# Nanobody substitutions at the interface with a DUF721 protein

The starting design is a 121-residue nanobody that sits with all three CDRs against a mostly helical surface of a DUF721 domain-containing protein from Saprospiraceae.

Target: MQGDNNRPLKEWLQVFAQSPQLRAKLYQTRIEKMWVELMGPVISGYTQRIKLDGHVLLLFIESSSLKSELTIMKENIRTLVNERLGEDFVTEVRVL

Starting nanobody: QVQLQESGGGLVQAGGSLRLSCAASGRSIRFIVLGWYRQAPGKERELVATIYISGSTEYADSVRGRFTIARDNAKNTVYLQMNSLNPEDTAVYYCNARENPDGSDERYDYWGQGTQVTVSS

Predicted starting complex, target first:
Amino acid sequence: MQGDNNRPLKEWLQVFAQSPQLRAKLYQTRIEKMWVELMGPVISGYTQRIKLDGHVLLLFIESSSLKSELTIMKENIRTLVNERLGEDFVTEVRVL
Amino acid sequence: QVQLQESGGGLVQAGGSLRLSCAASGRSIRFIVLGWYRQAPGKERELVATIYISGSTEYADSVRGRFTIARDNAKNTVYLQMNSLNPEDTAVYYCNARENPDGSDERYDYWGQGTQVTVSS
Repeated sequence: MQGDNNRPLKEWLQVFAQSPQLRAKLYQTRIEKMWVELMGPVISGYTQRIKLDGHVLLLFIESSSLKSELTIMKENIRTLVNERLGEDFVTEVRVL
Repeated sequence: QVQLQESGGGLVQAGGSLRLSCAASGRSIRFIVLGWYRQAPGKERELVATIYISGSTEYADSVRGRFTIARDNAKNTVYLQMNSLNPEDTAVYYCNARENPDGSDERYDYWGQGTQVTVSS
């Protein structure tokens, strides 16, 4: 890389952010951090894992009754998450 | 920054009802966790109700079944419907907004100035 330290680092961050695999990992982290505020501590406590597999958001839920409730809310969750991310990145939500 | 203004407090007889409103300005409440707290004289401030971004709600045990929190994102307002009031509900009620933008480590809390609720026997 040539130029000053600010220019090479900025270019790397831009390349990093444009990588589909790295962007999905960054978005997964953001979704994980917002999950408590999105759903509250009770639902978050039953959430075993959140994974963003490509464009599919996987929610691993320990409660059968909560799985049913969240399945009804899948489109609402998708919309809220995408609005927070600033792009229509998540195309499907699956409750497992 | 969000500014919060409570209204709807007053004097009410035991068994009665009041509806508190909290109008937000400065920015949208769409991605903000909203709540109501109260503080009676000589007591610590206590959480009354919280409404999360999805619309899920949580209540203090002392008010469960009697109070209902609701949000109206289009009006940028959060409400507390208080039914079956008793004198122990007498307090200053505060609206609270809290946010953690994009899941950052920084959390911001905003408070209204409070509205007095007095329940007479």

Numbering is sequential along each chain, with no antibody scheme. In the binder's CDR2, Y52, I53 and S54 lie along the target stretch from E37 to P41. In CDR1, R30 forms a salt bridge with target E83, F31 leans on target L80, E83 and R84, and V33 meets target E37. In CDR3, the N100 backbone hydrogen bonds to target E37 and R84.

All structures and outcomes here are computed from models of the binding interface rather than measured. Each mutant is built on and compared with the baseline, meaning the best design so far.

## 1. V33L

Checked in silico, V33L looks like a major downgrade. Binder V33 rests against target E37, and with leucine there is no reliable bound pose. The longer side chain may not fit so close to the target helix.

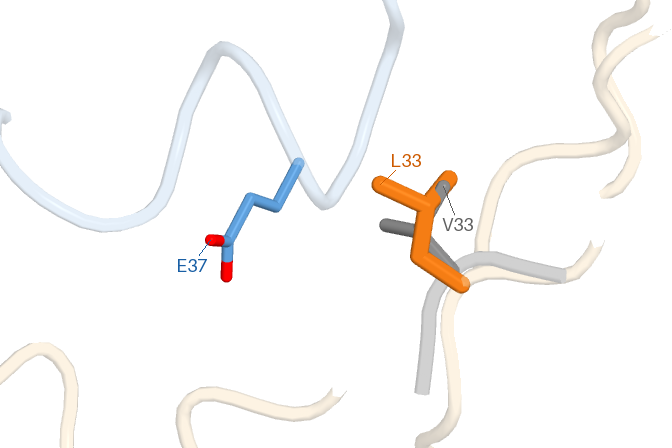
V33L beside target E37, with the old side chain in gray, the new one in orange and the target in blue. Each close-up shows one of several predicted models, with close polar atoms joined by dashes; the discussion ignores those that don't recur across predictions.

## 2. Y52D

Under Y52D, predicted affinity goes down sharply. The tyrosine covers target E37, M39, G40 and P41, while the mutant cannot be placed with confidence. Aspartate removes a broad ring and adds negative charge near target E37, and either could hurt.

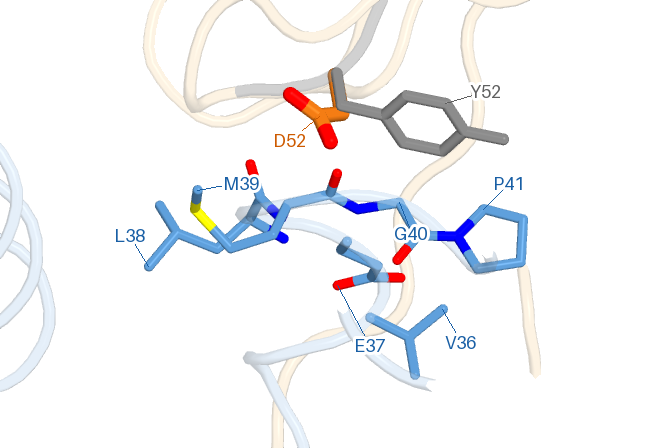
Y52D laid onto the baseline pose, with target V36 through P41.

## 3. I53W

The I53W substitution compromises modelled affinity. Isoleucine nestles against target E37 and L38, with a main-chain hydrogen bond to E37. Tryptophan bonds to the L38 backbone instead and reaches target M39, M73, N76, I77 and L80. The pose shifts, breaking the bridge from binder R30 to target E83 and the bond from binder N100 to target E37. The extra packing apparently does not repay that disruption.

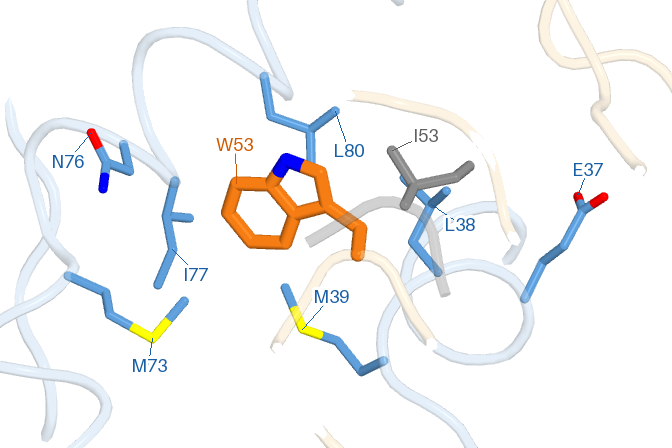
I53W among target E37, L38, M39, M73, N76, I77 and L80.

## 4. R30N and G103Y

Computed affinity after R30N and G103Y stands below the baseline's. Binder position 30 loses its salt bridge to target E83 and finds no lasting replacement. Binder G103 only grazes target K33, and tyrosine does no more than graze the target's own R30. The lost bridge is the natural suspect, though this pair cannot establish that.

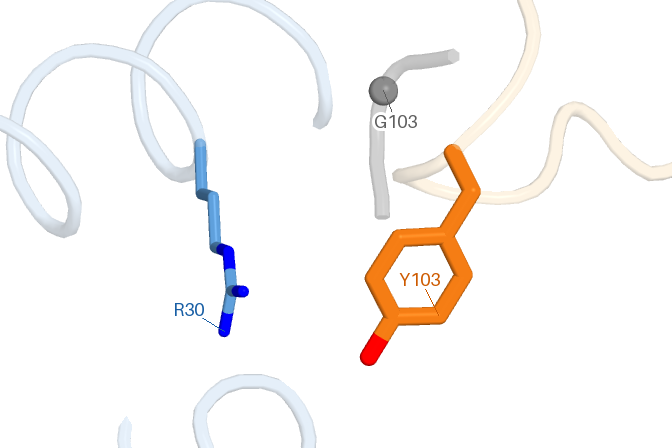
G103Y near target R30, with the old binder laid onto the new pose.

## 5. Y52A and G103R

In silico, Y52A with G103R looks like a large step backward, with no convincing complex. Alanine removes the ring lying over target G40 and P41, and arginine brings positive charge to a position near target K33. Either could be responsible.

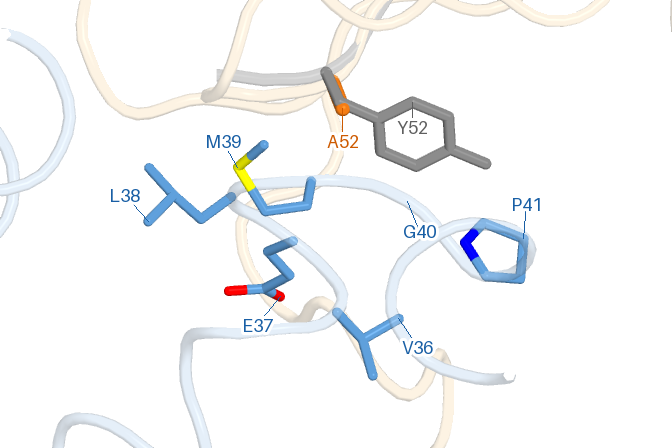
Y52A laid onto the baseline pose, with target V36 through P41.

## 6. R30N

Under R30N alone, expected affinity falls steeply, and the binder's placement becomes uncertain. Asparagine is shorter than arginine and uncharged, so the bridge to target E83 probably matters. The same substitution costs less alongside G103Y, which that tyrosine's faint contact does not explain.

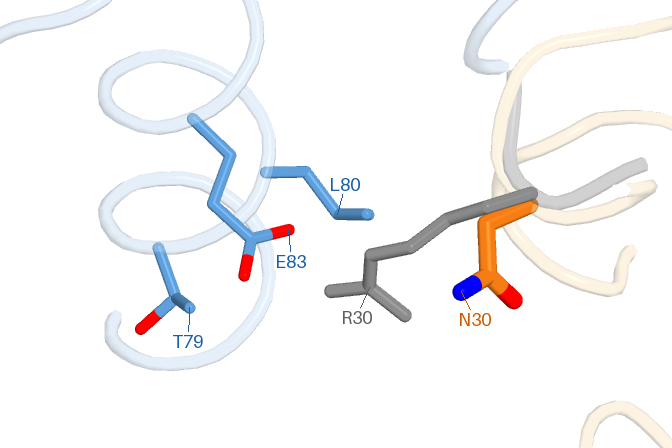
R30N laid onto the baseline pose, facing target T79, L80 and E83.

## 7. Y52R and N100F

The Y52R and N100F pair severely compromises predicted affinity, and no dependable pose emerges. Flexible arginine may be a poor stand-in for a ring over target G40 and P41. Phenylalanine may also crowd the spot where the binder's backbone meets target E37 and R84.

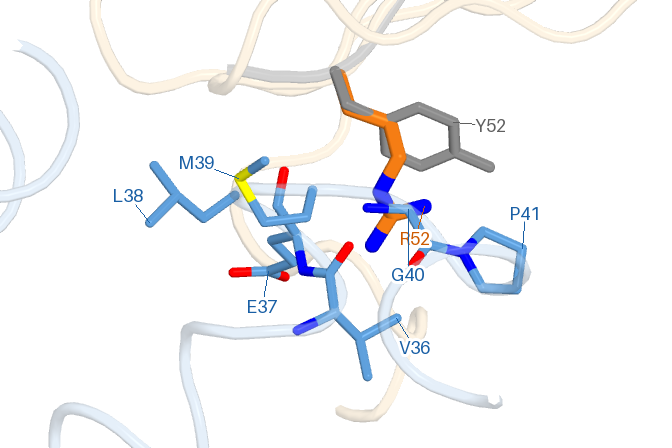
Y52R laid onto the baseline pose, with target V36 through P41.

## 8. I53L and G103P

Modelled affinity after I53L and G103P stands far below the baseline's, without a trustworthy docking. Leucine moves the branch point of the side chain against target E37 and L38, while proline restricts the CDR3 backbone near target K33. Their effects cannot be separated.

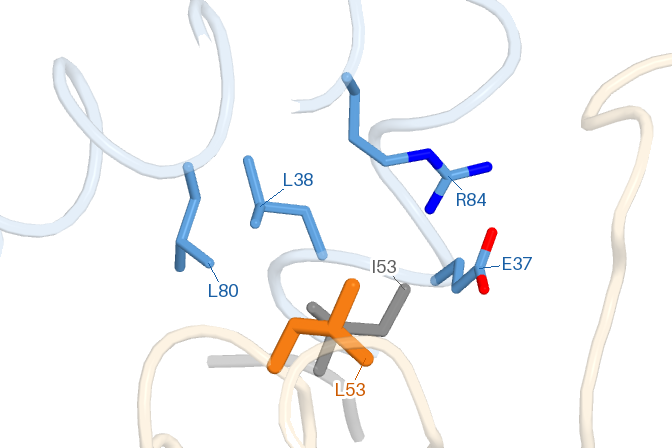
I53L with target E37, L38, L80 and R84.

## 9. V33M and E99F

Checked computationally, V33M with E99F looks like a severe downgrade. Binder V33 sits against target E37 and binder E99 brushes it, whereas the mutant has no well-defined placement. Enlarging both side chains may overfill the space around that glutamate.

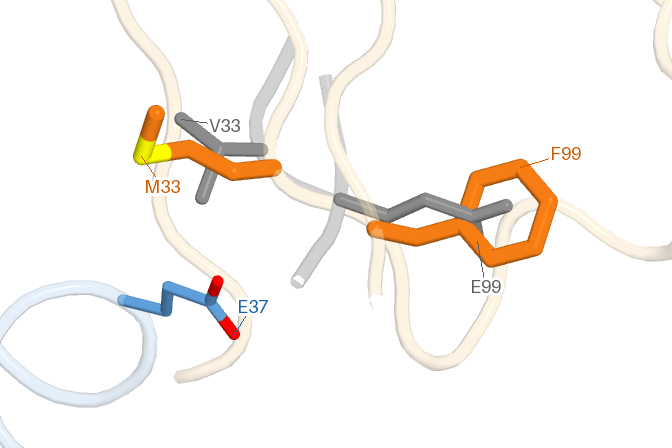
V33M and E99F around target E37.

## 10. V33K

Under V33K, predicted affinity drops heavily. Lysine might seem a natural partner for target E37, but valine's contact gives way to an unreliable pose. Together with the leucine and methionine mutants, this suggests that binder position 33 has little room for a longer side chain.

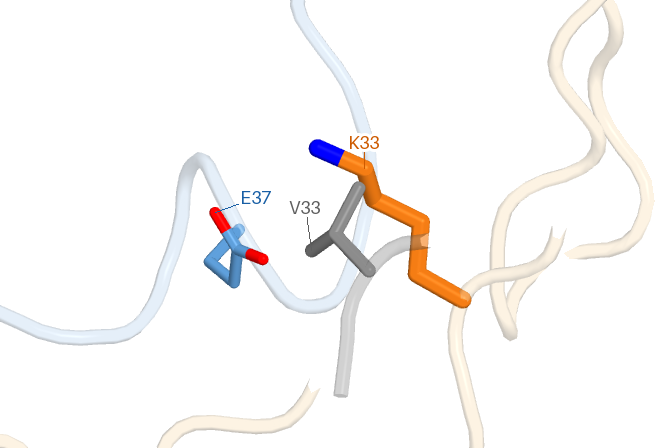
V33K beside target E37.

## 11. I53K

The I53K substitution badly compromises computed affinity, leaving the binding mode unresolved. Isoleucine offers a compact, nonpolar surface to target L38 and neighbouring E37. Lysine would probably pay to bury its charge there.

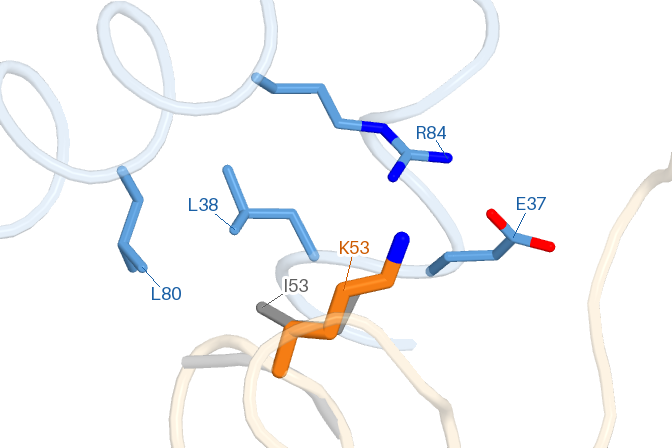
I53K laid onto the baseline pose, with target E37, L38, L80 and R84.

## 12. S54R and P101R

Expected affinity after S54R and P101R stands far below the baseline's, and the model offers no credible pose. Binder S54 hydrogen bonds to the target L38 backbone and touches target M39, while binder P101 skims target R84. Crowding at the first site and charge repulsion at the second are both plausible.

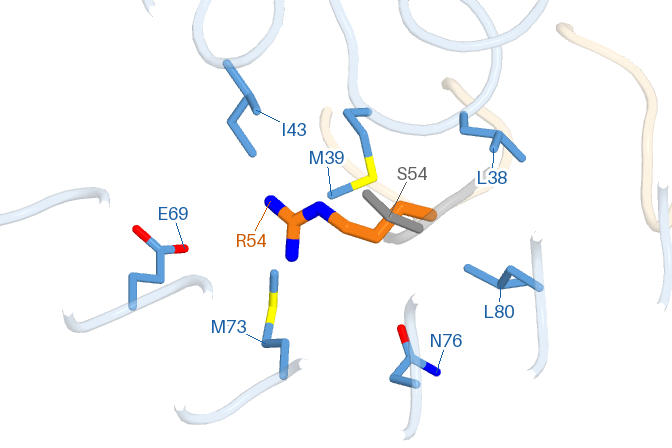
S54R with target L38, M39, I43, E69, M73, N76 and L80.

## 13. E99D

Checked in silico, E99D looks like an upgrade. Binder E99 has marginal contact with target E37, and the shorter aspartate has no consistent target contact. Drawing a negative charge back from E37 may ease repulsion. The contacts alone do not explain the gain, especially as binder N100 loses its backbone bond to target E37. E99D is carried forward as the new baseline.

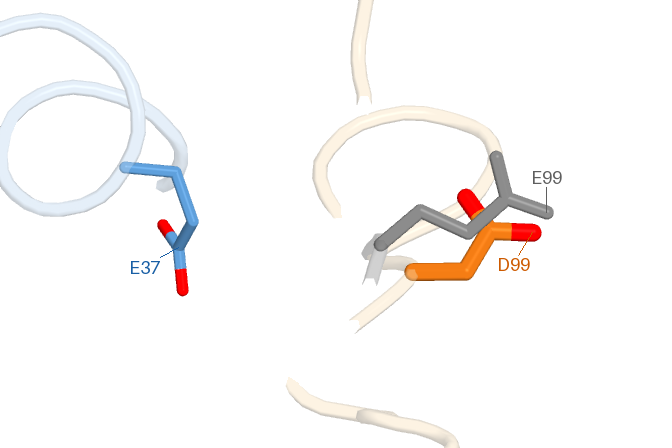
E99D near target E37.

## 14. N100G and D102G

Under N100G and D102G, modelled affinity goes down relative to the E99D baseline. Binder position 100 loses its backbone hydrogen bond to target R84, while position 102 still only skims that arginine. The glycines may leave CDR3 too flexible to hold the bond.

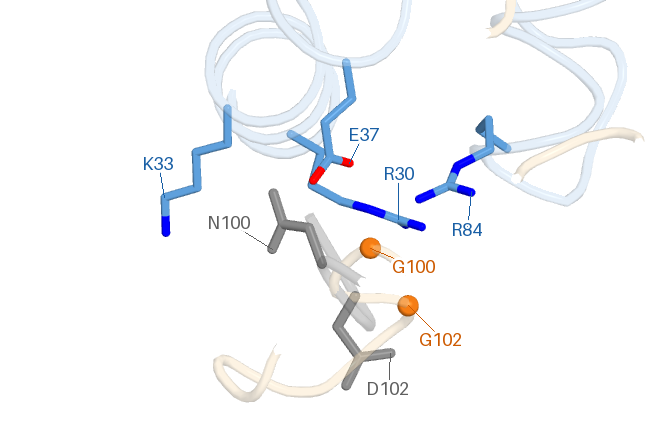
N100G and D102G with target R30, K33, E37 and R84.

## 15. D102Y

The D102Y substitution weakens predicted binding. Where aspartate just reaches target R84, tyrosine lies against target E83 and G86 and hydrogen bonds to the G86 backbone. The pose shifts, and binder F31 leaves target E83 and R84. Binder R30 trades target E83 for N76, while binder R27 takes over the bridge but comes close to the like charge of target R84. Disturbing CDR1 probably costs more than the tyrosine adds.

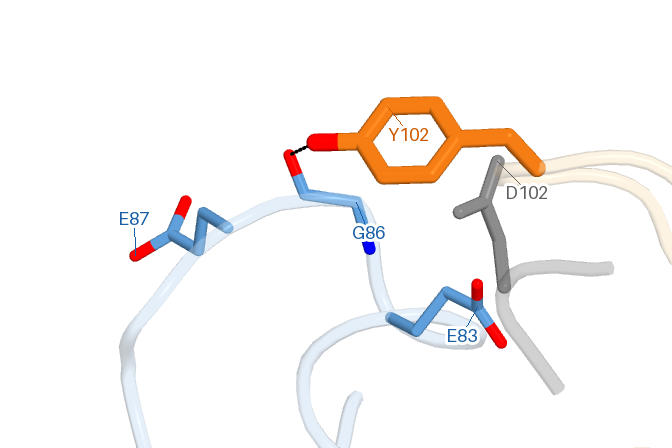
D102Y with target E83, G86 and E87, the old binder laid onto the new pose.

## 16. I53R and N100Q

Computed affinity after I53R and N100Q stands far below the baseline's, with no secure placement on the target. Arginine, like lysine earlier, puts a charge where isoleucine meets target L38. Glutamine could also disturb the backbone bond to target R84, so neither takes sole blame.

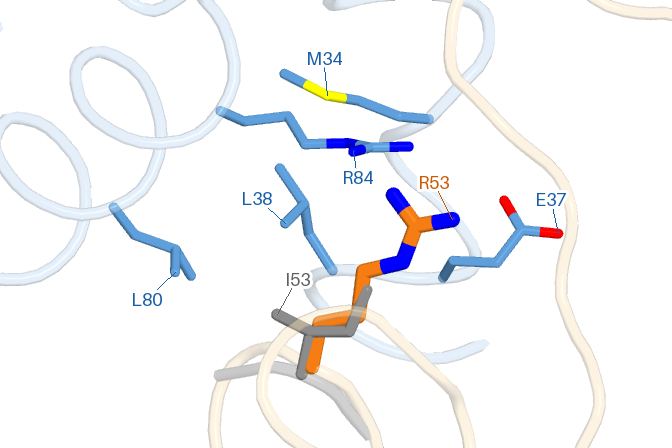
I53R laid onto the baseline pose, with target M34, E37, L38, L80 and R84.

## 17. S54N and N100S

In silico, S54N with N100S looks like a major upgrade. Binder N54 keeps the main-chain bond to target L38 and rests against both L38 and M39. Its side chain bonds to the M39 backbone, where serine's bonded to that of L38. Binder S100 keeps the backbone bond to target R84 and now touches and hydrogen bonds to target E37.

Elsewhere, binder F31 gains contact with target L38 and binder D102 forms a salt bridge with target R30, though binder Y52 lets go of target M39. Compact polar groups seem to suit both sites, but neither substitution is tested alone. Both are kept.

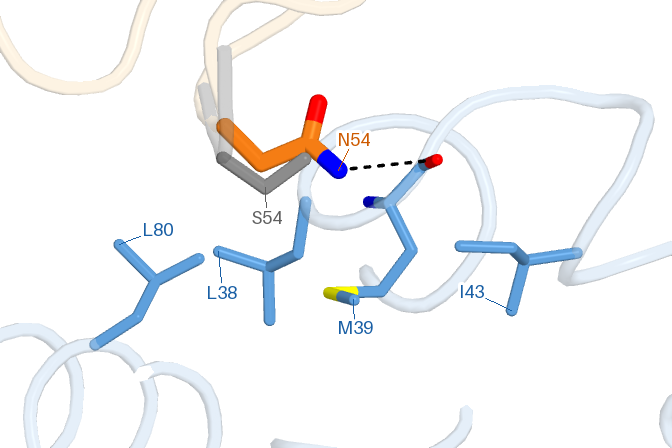
S54N with target L38, M39, I43 and L80.

## The resulting design and what the target wants

The best design combines S54N, E99D and N100S. It has a confidently modelled interface and is predicted to bind far better than the start.

Final nanobody: QVQLQESGGGLVQAGGSLRLSCAASGRSIRFIVLGWYRQAPGKERELVATIYINGSTEYADSVRGRFTIARDNAKNTVYLQMNSLNPEDTAVYYCNARDSPDGSDERYDYWGQGTQVTVSS

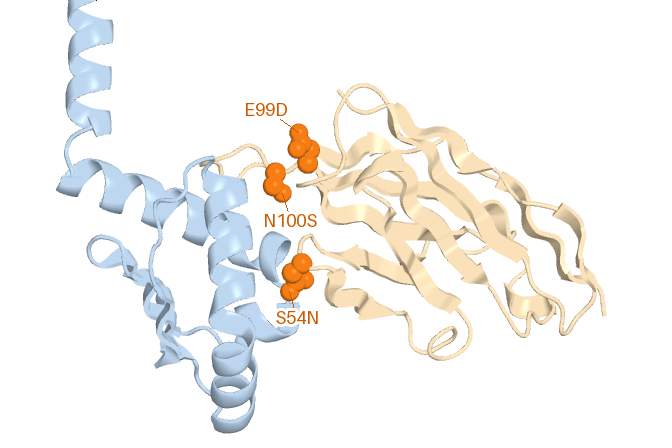
The final complex, with the target in pale blue, the binder in pale orange and the S54N, E99D and N100S side chains as orange spheres.

The predictions favor a binder that fits closely around target E37 through P41. That means a small valine at binder position 33, an aromatic tyrosine at 52 and a nonpolar isoleucine at 53. They also favor compact hydrogen bonders at 54 and 100, asparagine and serine as a pair, and the shorter acid at 99.

Around that core, binder F31 covers target L38, E83 and R84, and opposite charges pair up. Binder R30 meets target E83, and binder D102 meets target R30. Binder D105 and R107 bridge to target K33 and E37 respectively, although they, like F31, are never varied.

The predictions argue against lengthening binder position 33, removing the ring at 52, putting charge at 53 or giving up the arginine at 30. They also disfavor the large aromatics tried at 53 and 102, which gain contacts of their own but shift the pose and break existing ones.